Target, the bacterial HPr family phosphocarrier protein: MSKIEKDIVVMNKKGLHARPAVLFVQMADKFDVAVTIAKGEEQINGKSIMALLMLGAQYKTPLRVTIDGEDAQRAADAIEEFFAKQEEDLTP

Starting nanobody, numbered sequentially along its chain: EVKLVESGGGLVQPGGSLRLSCAASGSTSAIEKTGWYRQTPGKQRDLVADIDNGGKLDYGDSVKGRFTISRDNTKNTVYLQMNSLKPEDTAVYYCYGLTKKPLAYWGQGTQVTVSS

The two are predicted to dock like this:
Amino acid sequence: MSKIEKDIVVMNKKGLHARPAVLFVQMADKFDVAVTIAKGEEQINGKSIMALLMLGAQYKTPLRVTIDGEDAQRAADAIEEFFAKQEEDLTP
Amino acid sequence: EVKLVESGGGLVQPGGSLRLSCAASGSTSAIEKTGWYRQTPGKQRDLVADIDNGGKLDYGDSVKGRFTISRDNTKNTVYLQMNSLKPEDTAVYYCYGLTKKPLAYWGQGTQVTVSS
């Protein structure tokens, strides 16, 4: 299985601003996968800090995350863990 | 797996009322919030209302005071009572269930049209 899609809702009350965006990319870069994040019709590269910031995903925004590659399941697990945490619980 | 089925949409005149239902089945024990988002063409889905397992309610600003969410745990069903409907309430209404991961499960949507 090389492609995984997950529907999530942003539950970090501060949204995906600069610090979470950097931490997300640092986490995602550990895996040999492509990560695409969609908000409505807008799709971006999940490994691009600038694209994440421009997406502007606020608290309670639905997102679809597509993970494609050899490491897809391990990346999916890490991405779920990331989105399960509040800002103050995120660590480098 | 969670399956959500919406019903109750339709055409109604401004000022009218509709009641939407969402029946949940499958592996529902992981669901922490259940509720409704709505979407107009070309836009993202926006929160309408949800209710968590403890009964805490959240409403979108544009519907507060007009819409009421409620839950019947014996039927695994959530209801959205929509009063004082306006043309801008026209949208596809999606039932959703949210886990702590926070994975979202979505229904297929039911159309609500408010037009004279």

All structures and effects described here come from computer prediction, and none has been confirmed by experiment.

## Step 1

With the starting nanobody as the reference, what does A104R in CDR3 do?

Prediction: The variant is expected to bind far worse, and no reliable complex emerges. In the reference, Ala104 lies against target Asp7, and their backbones share a hydrogen bond. Arginine might seem a good partner for aspartate, but its bulk probably cannot fit where the chains run so close.

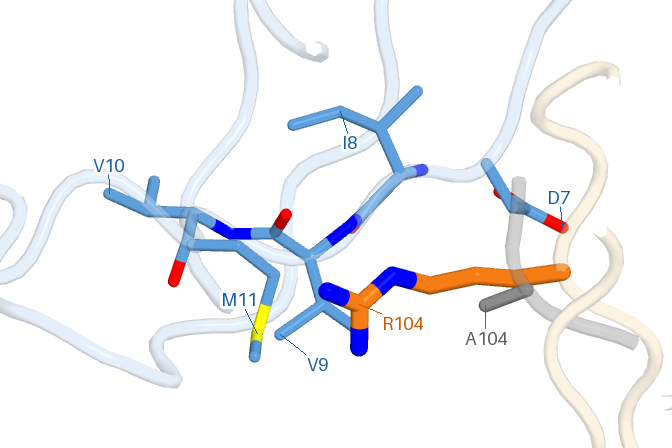
A104R, laid onto the reference pose near target Asp7 to Met11, with the old side chain gray, the new one orange and target residues blue. Dashes in these pictures mark polar contacts in a single prediction; some don't hold up in repeat predictions, and the text doesn't count them.

## Step 2

How does K100I, also in CDR3, affect the design?

Prediction: It is predicted to bind worse and is dropped. Lysine and isoleucine both only graze target Ala84, so the contacts do not explain the loss.

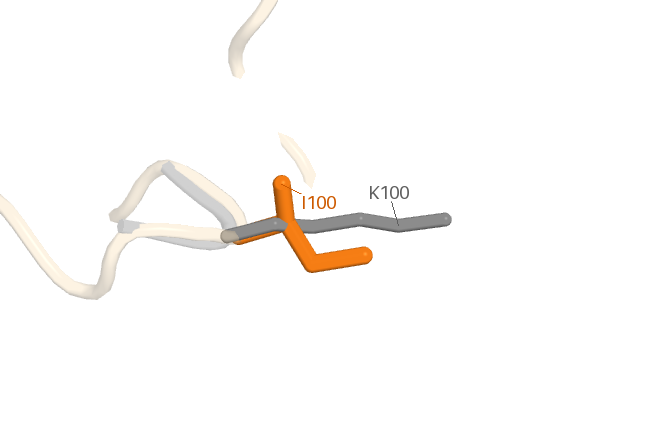
K100I, with no target residue close enough to be drawn.

## Step 3

What follows from K33M+T34R+K101R, spanning CDR1 and CDR3?

Prediction: Modelled binding is better, and this design becomes the reference. Lys101 only brushed target Glu80, Phe83 and Ala84, whereas Arg101 forms a salt bridge with Glu80. Met33 adds a faint touch on target Lys60 to one on Met11, and neither residue at 34 makes steady contact.

Elsewhere, binder Pro102 loses its packing on target Met11, and binder Lys56 comes near the like-charged target Lys13. The new bridge is a plausible source of the gain, but the three substitutions are not tested separately.

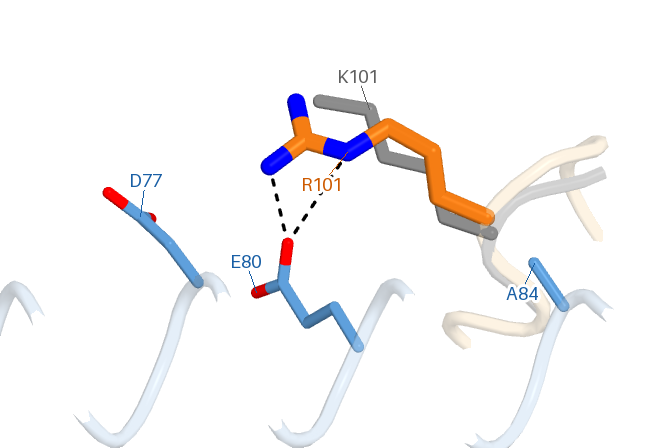
K101R with target Asp77, Glu80 and Ala84.

## Step 4

How does CDR3 respond to L98V+L103K+A104Y?

Prediction: The design is predicted to bind far worse and is discarded. Val98 keeps leucine's contact with target Met11 but loses Val9, while Lys103 gives up the packing on target Lys6 and Glu80. Tyr104 leaves target Asp7 for a patch that includes Ile8, Val9, Met11 and Ala84, making new hydrogen bonds to the target backbone.

The pose shifts, breaking the Arg101 salt bridge and the backbone bond from binder Pro102 to target Val9. The new contacts apparently cannot replace the original arrangement.

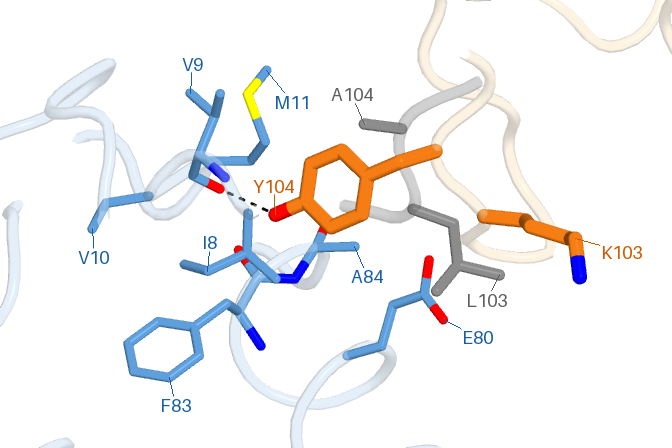
A104Y and L103K, with the old binder laid onto the new pose, beside target Ile8 to Met11, Glu80, Phe83 and Ala84.

## Step 5

What happens with D50N+D58T+L103T, in CDR2 and CDR3?

Prediction: Computed binding is far worse, with no dependable pose, so the reference stays. Binder Asp50 and Asp58 both form salt bridges with target Lys60, and their replacements are neutral. Threonine also offers less hydrophobic surface than Leu103. Any of these losses could contribute.

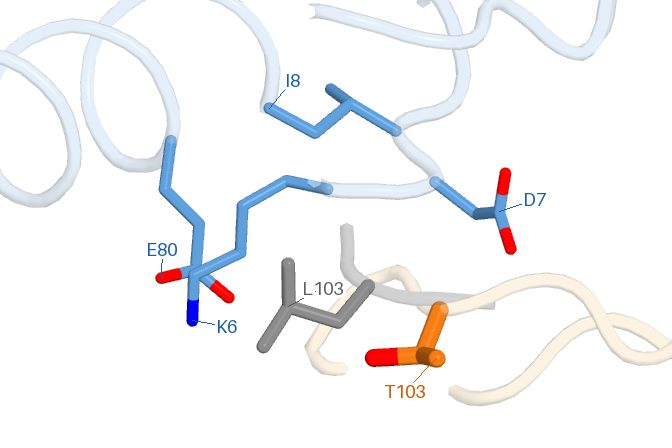
L103T with target Lys6, Asp7, Ile8 and Glu80.

## Step 6

Where does D58M+P102V+L103F leave the design?

Prediction: It is predicted to bind about as well as the reference, which is kept. Met58 trades the salt bridge for packing on target Tyr59 and Lys60. Val102 preserves proline's backbone bond to target Val9 and its packing on Phe83 and Ala84. Phe103 adds target Ile8 to leucine's contacts, but the bridge from binder Arg101 to target Glu80 disappears. Extra packing may offset the lost charge pairs.

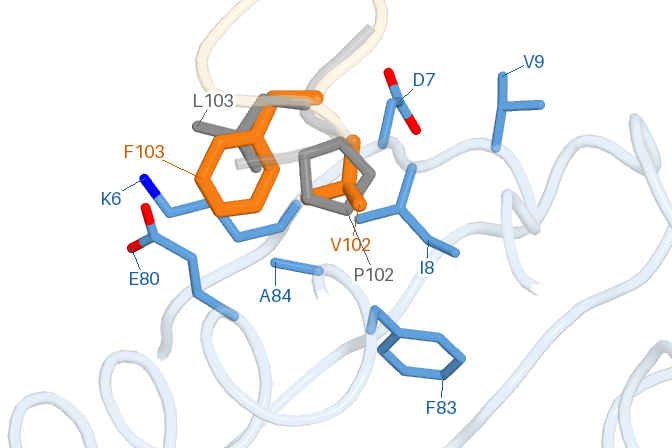
P102V and L103F with target Lys6 to Val9, Glu80, Phe83 and Ala84.

## Step 7

What does L103R do on its own?

Prediction: Worse binding is predicted, and leucine stays. Leu103 packs on target Lys6 and Glu80. Arginine loses both contacts and puts its positive charge near Lys6 without pairing with Glu80, so lost packing and repulsion are both likely costs.

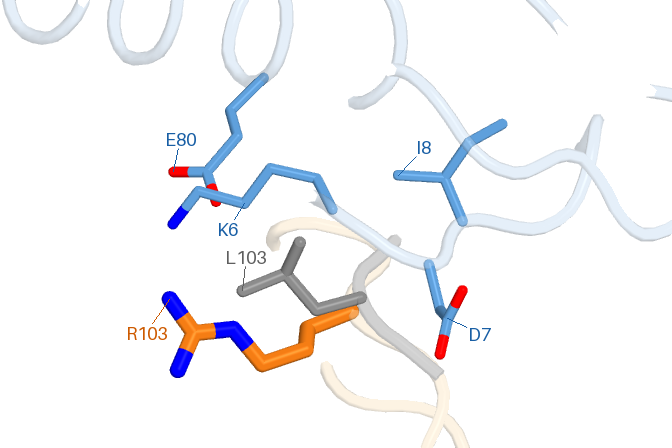
L103R with target Lys6, Asp7, Ile8 and Glu80.

## Step 8

How does K56R+P102I+L103N compare with the reference?

Prediction: This combination is expected to bind worse and is set aside. Arg56 in CDR2 makes no steady contact, ending the close approach to target Lys13. Ile102 still rests on target Phe83 and Ala84 but lacks the backbone bond to Val9. Asn103 hydrogen-bonds to target Glu80 while losing Lys6, and binder Ala104 gains contact with target Ile8. The CDR3 losses may outweigh these gains.

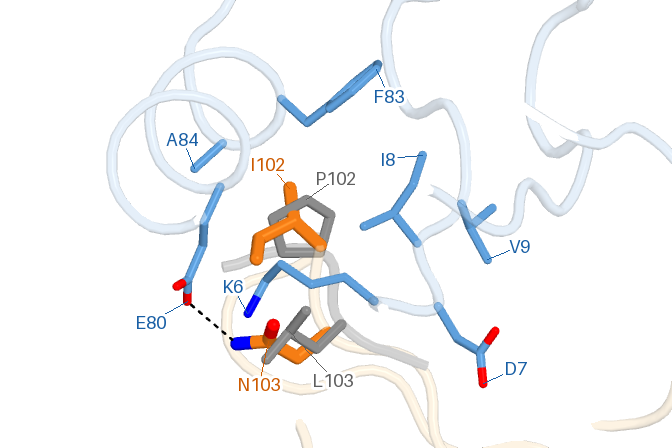
P102I and L103N with target Lys6 to Val9, Glu80, Phe83 and Ala84.

## Step 9

What is the effect of D58V in CDR2?

Prediction: The variant is predicted to bind worse and is not kept. Valine removes the salt bridge and hardly reaches target Lys60, although binder Pro102 regains contact with target Met11. Unlike the longer methionine in step 6, valine seems to offer little in place of the charge.

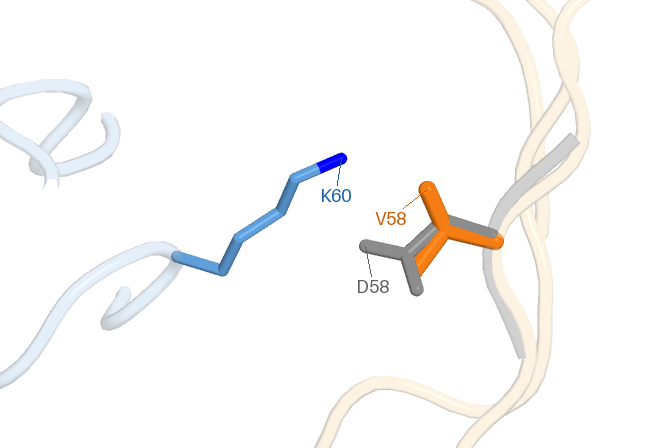
D58V with target Lys60.

## Step 10

What comes of D50G+D58Q+K100S?

Prediction: Modelled binding is far worse, no reliable pose is found, and the reference stands. Serine replaces a lysine that only skimmed target Ala84. As in step 5, both acidic partners of target Lys60 are removed. This suggests that Lys60 needs at least one, though each design also carries a third substitution.

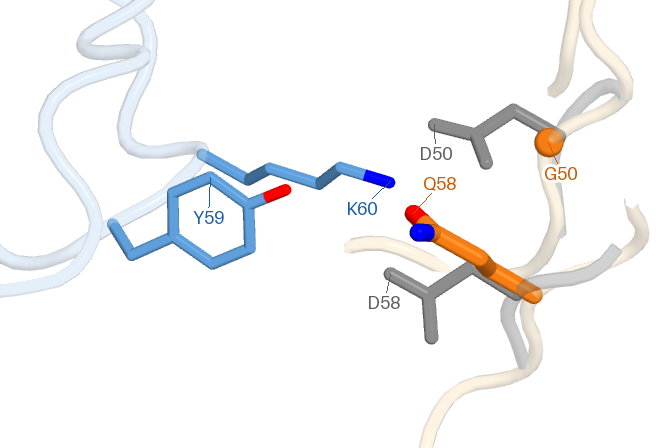
D58Q and D50G, laid onto the reference pose, with target Tyr59 and Lys60.

## Step 11

How does the design fare with P102H in CDR3?

Prediction: It is predicted to bind far better and becomes the reference. His102 keeps the backbone bond to target Val9 and the packing on Ala84. It also packs on Met11 and hydrogen-bonds to the backbone of Phe83, which proline's side chain cannot do.

Next door, binder Arg101 gains a salt bridge with target Glu81 and packing on Glu80 and Ala84, while binder Leu103 loses target Lys6. A ring that can both pack and hydrogen-bond appears to seat the loop more firmly against the target helix.

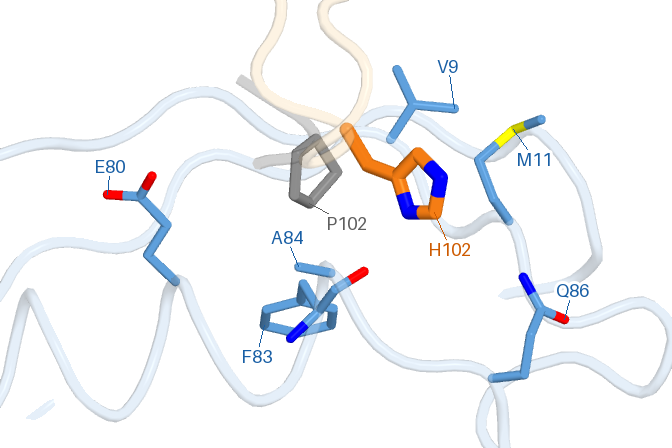
P102H with target Val9, Met11, Glu80, Phe83, Ala84 and Gln86.

## Step 12

What does L98V in CDR3 do by itself?

Prediction: Far worse binding is expected, so leucine is retained. Leu98 spans target Val9 and Met11, but the shorter valine reaches only Val9. Binder Arg101 also loses its packing on target Glu80, while binder Ala104 picks up target Ile8. Valine probably leaves this hydrophobic patch underfilled.

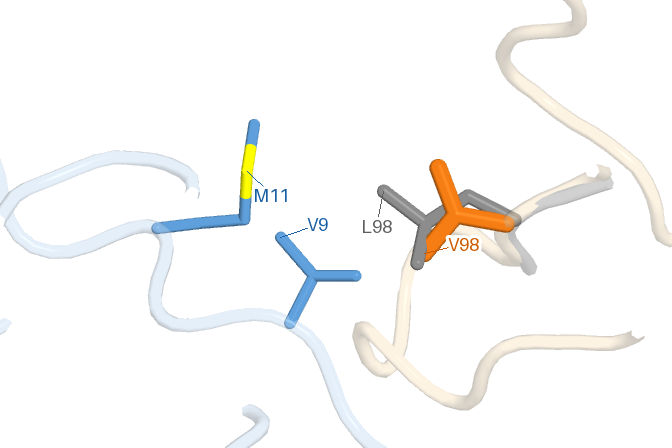
L98V with target Val9 and Met11.

## Step 13

What changes with D58E in CDR2?

Prediction: Computed binding is about the same, and Asp58 remains. Glutamate preserves the salt bridge to target Lys60 and adds some packing against it. Either acid seems to serve here.

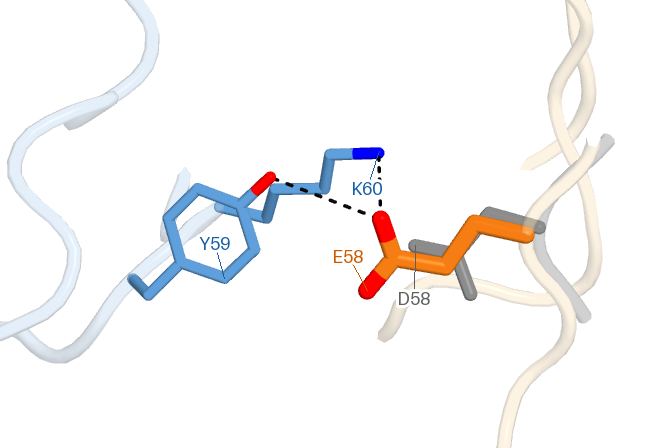
D58E with target Tyr59 and Lys60.

## Step 14

What is the result of Y96M, at the base of CDR3?

Prediction: The variant is predicted to bind better and takes over as the reference. Neither tyrosine nor methionine makes steady contact with the target, so the contacts leave the gain unexplained. An indirect effect on the loop is possible.

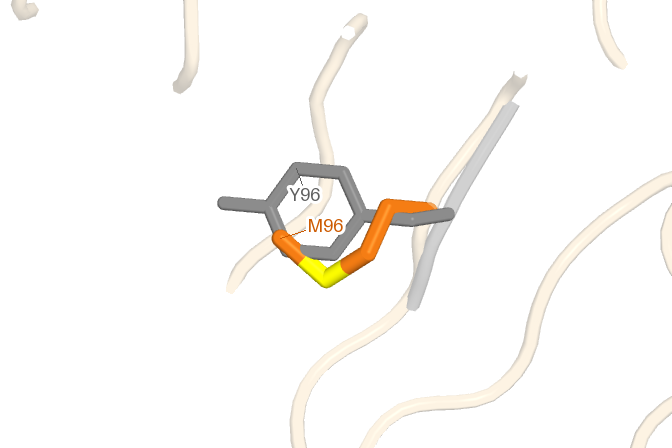
Y96M, with no target residue close enough to be drawn.

## Step 15

How does L103F perform alone?

Prediction: Modelled binding is worse, and the substitution is dropped. In this reference Leu103 packs only on target Glu80, and phenylalanine adds Lys6 and Ile8. Touching more of the target does not ensure a better fit, and the contacts do not reveal what the ring costs.

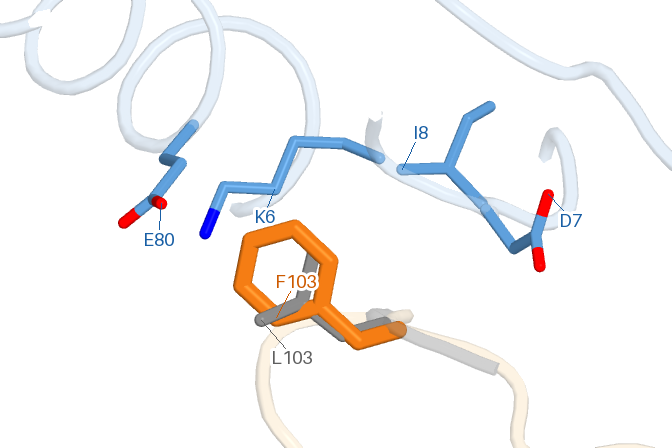
L103F with target Lys6, Asp7, Ile8 and Glu80.

## Step 16

What happens with L98W in CDR3?

Prediction: The design is predicted to bind far worse, leaving the reference in place. Tryptophan keeps target Met11 but loses Val9. Binder His102 loses its backbone bond to target Val9, and binder Arg101 loses target Glu81 and Ala84. The large ring probably pushes the loop out of position.

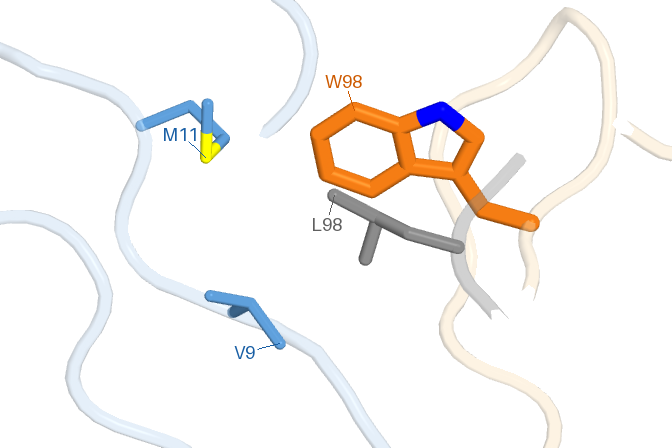
L98W with target Val9 and Met11.

## Step 17

What does D58E do now that the binder carries Met96?

Prediction: Again, predicted binding is essentially unchanged, and aspartate stays. Glu58 forms the salt bridge with target Lys60 and packs against it, just as in step 13.

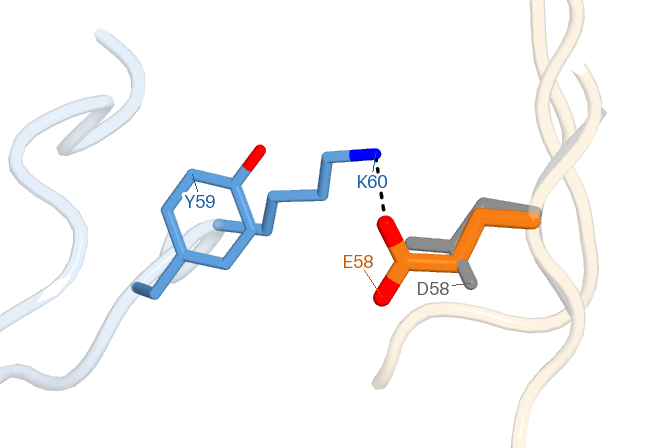
D58E with target Tyr59 and Lys60.

## Step 18

How does D50R+L98M+R101H affect the design?

Prediction: It is expected to bind far worse and is discarded. Arg50 reverses the charge of a partner of target Lys60, losing the salt bridge and only grazing that region. Met98 still packs on target Val9 and Met11. His101 keeps the packing on target Glu80 and Ala84, but a hydrogen bond to Glu80 replaces the bridges to Glu80 and Glu81.

Binder Leu47 now meets target Lys60, and binder Lys56 leaves target Lys13. The lost charge pairs are likely contributors, though methionine may also fit poorly.

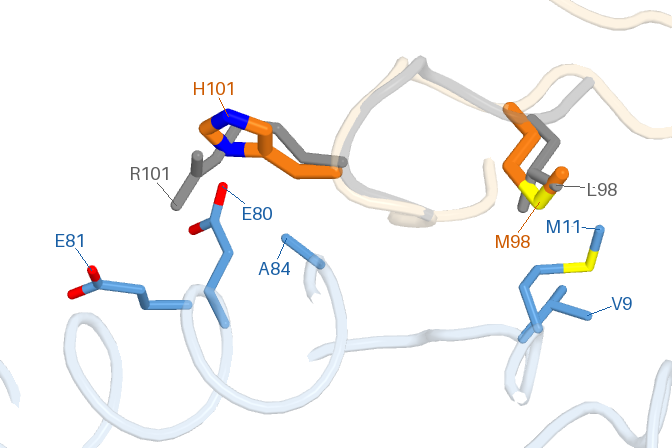
R101H and L98M with target Val9, Met11, Glu80, Glu81 and Ala84.

## Step 19

What is the effect of L98F in CDR3?

Prediction: Far worse binding is predicted, and leucine stays. Phenylalanine packs on target Val9 and Met11 as leucine does, and the only contact lost is the packing of binder Arg101 on target Glu80. That hardly explains so large a drop, but together with valine and tryptophan it suggests that this site depends on leucine's particular shape.

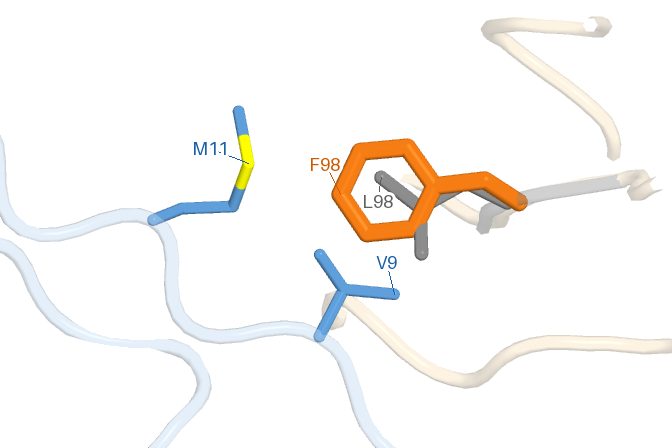
L98F with target Val9 and Met11.

## What the predictions favor

The best design is the reference from step 14, which carries K33M+T34R+Y96M+K101R+P102H. It is predicted to bind far better than the starting nanobody, in a confidently modelled complex.

Its sequence: EVKLVESGGGLVQPGGSLRLSCAASGSTSAIEMRGWYRQTPGKQRDLVADIDNGGKLDYGDSVKGRFTISRDNTKNTVYLQMNSLKPEDTAVYYCMGLTKRHLAYWGQGTQVTVSS

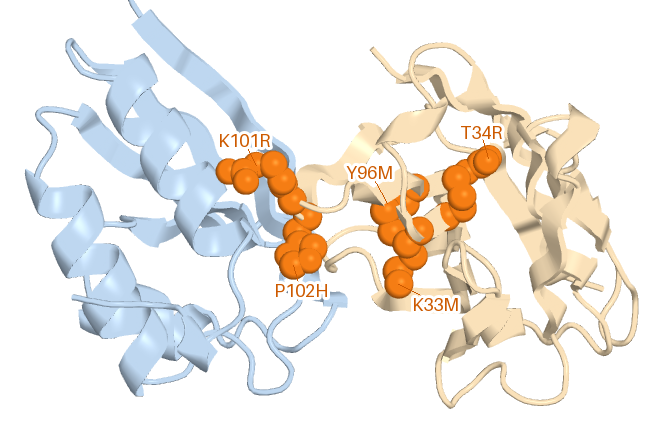
The whole final complex, with the target pale blue, the binder pale orange and the side chains that differ from the start as orange spheres.

The predictions favor a CDR3 that lies along the target's Asp7 to Met11 stretch, held by backbone hydrogen bonds from binder positions 102 and 104. They favor leucine at 98 over Val9 and Met11, and a small alanine at 104. Against the target helix, they favor histidine at 102 to bond with the Phe83 backbone, arginine at 101 to pair with Glu80 and Glu81, and leucine at 103 to pack on Glu80.

Target Lys60 is best met by acidic side chains, with aspartate at binder position 50 and either acid at 58. Framework residues Tyr37, Gln44 and Trp106, never varied, complete the interface at target Asp7, Lys39, Lys60 and Pro62. Met96 and Lys100 are also preferred, for reasons the contacts do not show.

The changes to avoid, on these predictions, are valine or aromatic rings at binder position 98, bulk at 104, positive charge or phenylalanine at 103, and removing both acids that face target Lys60.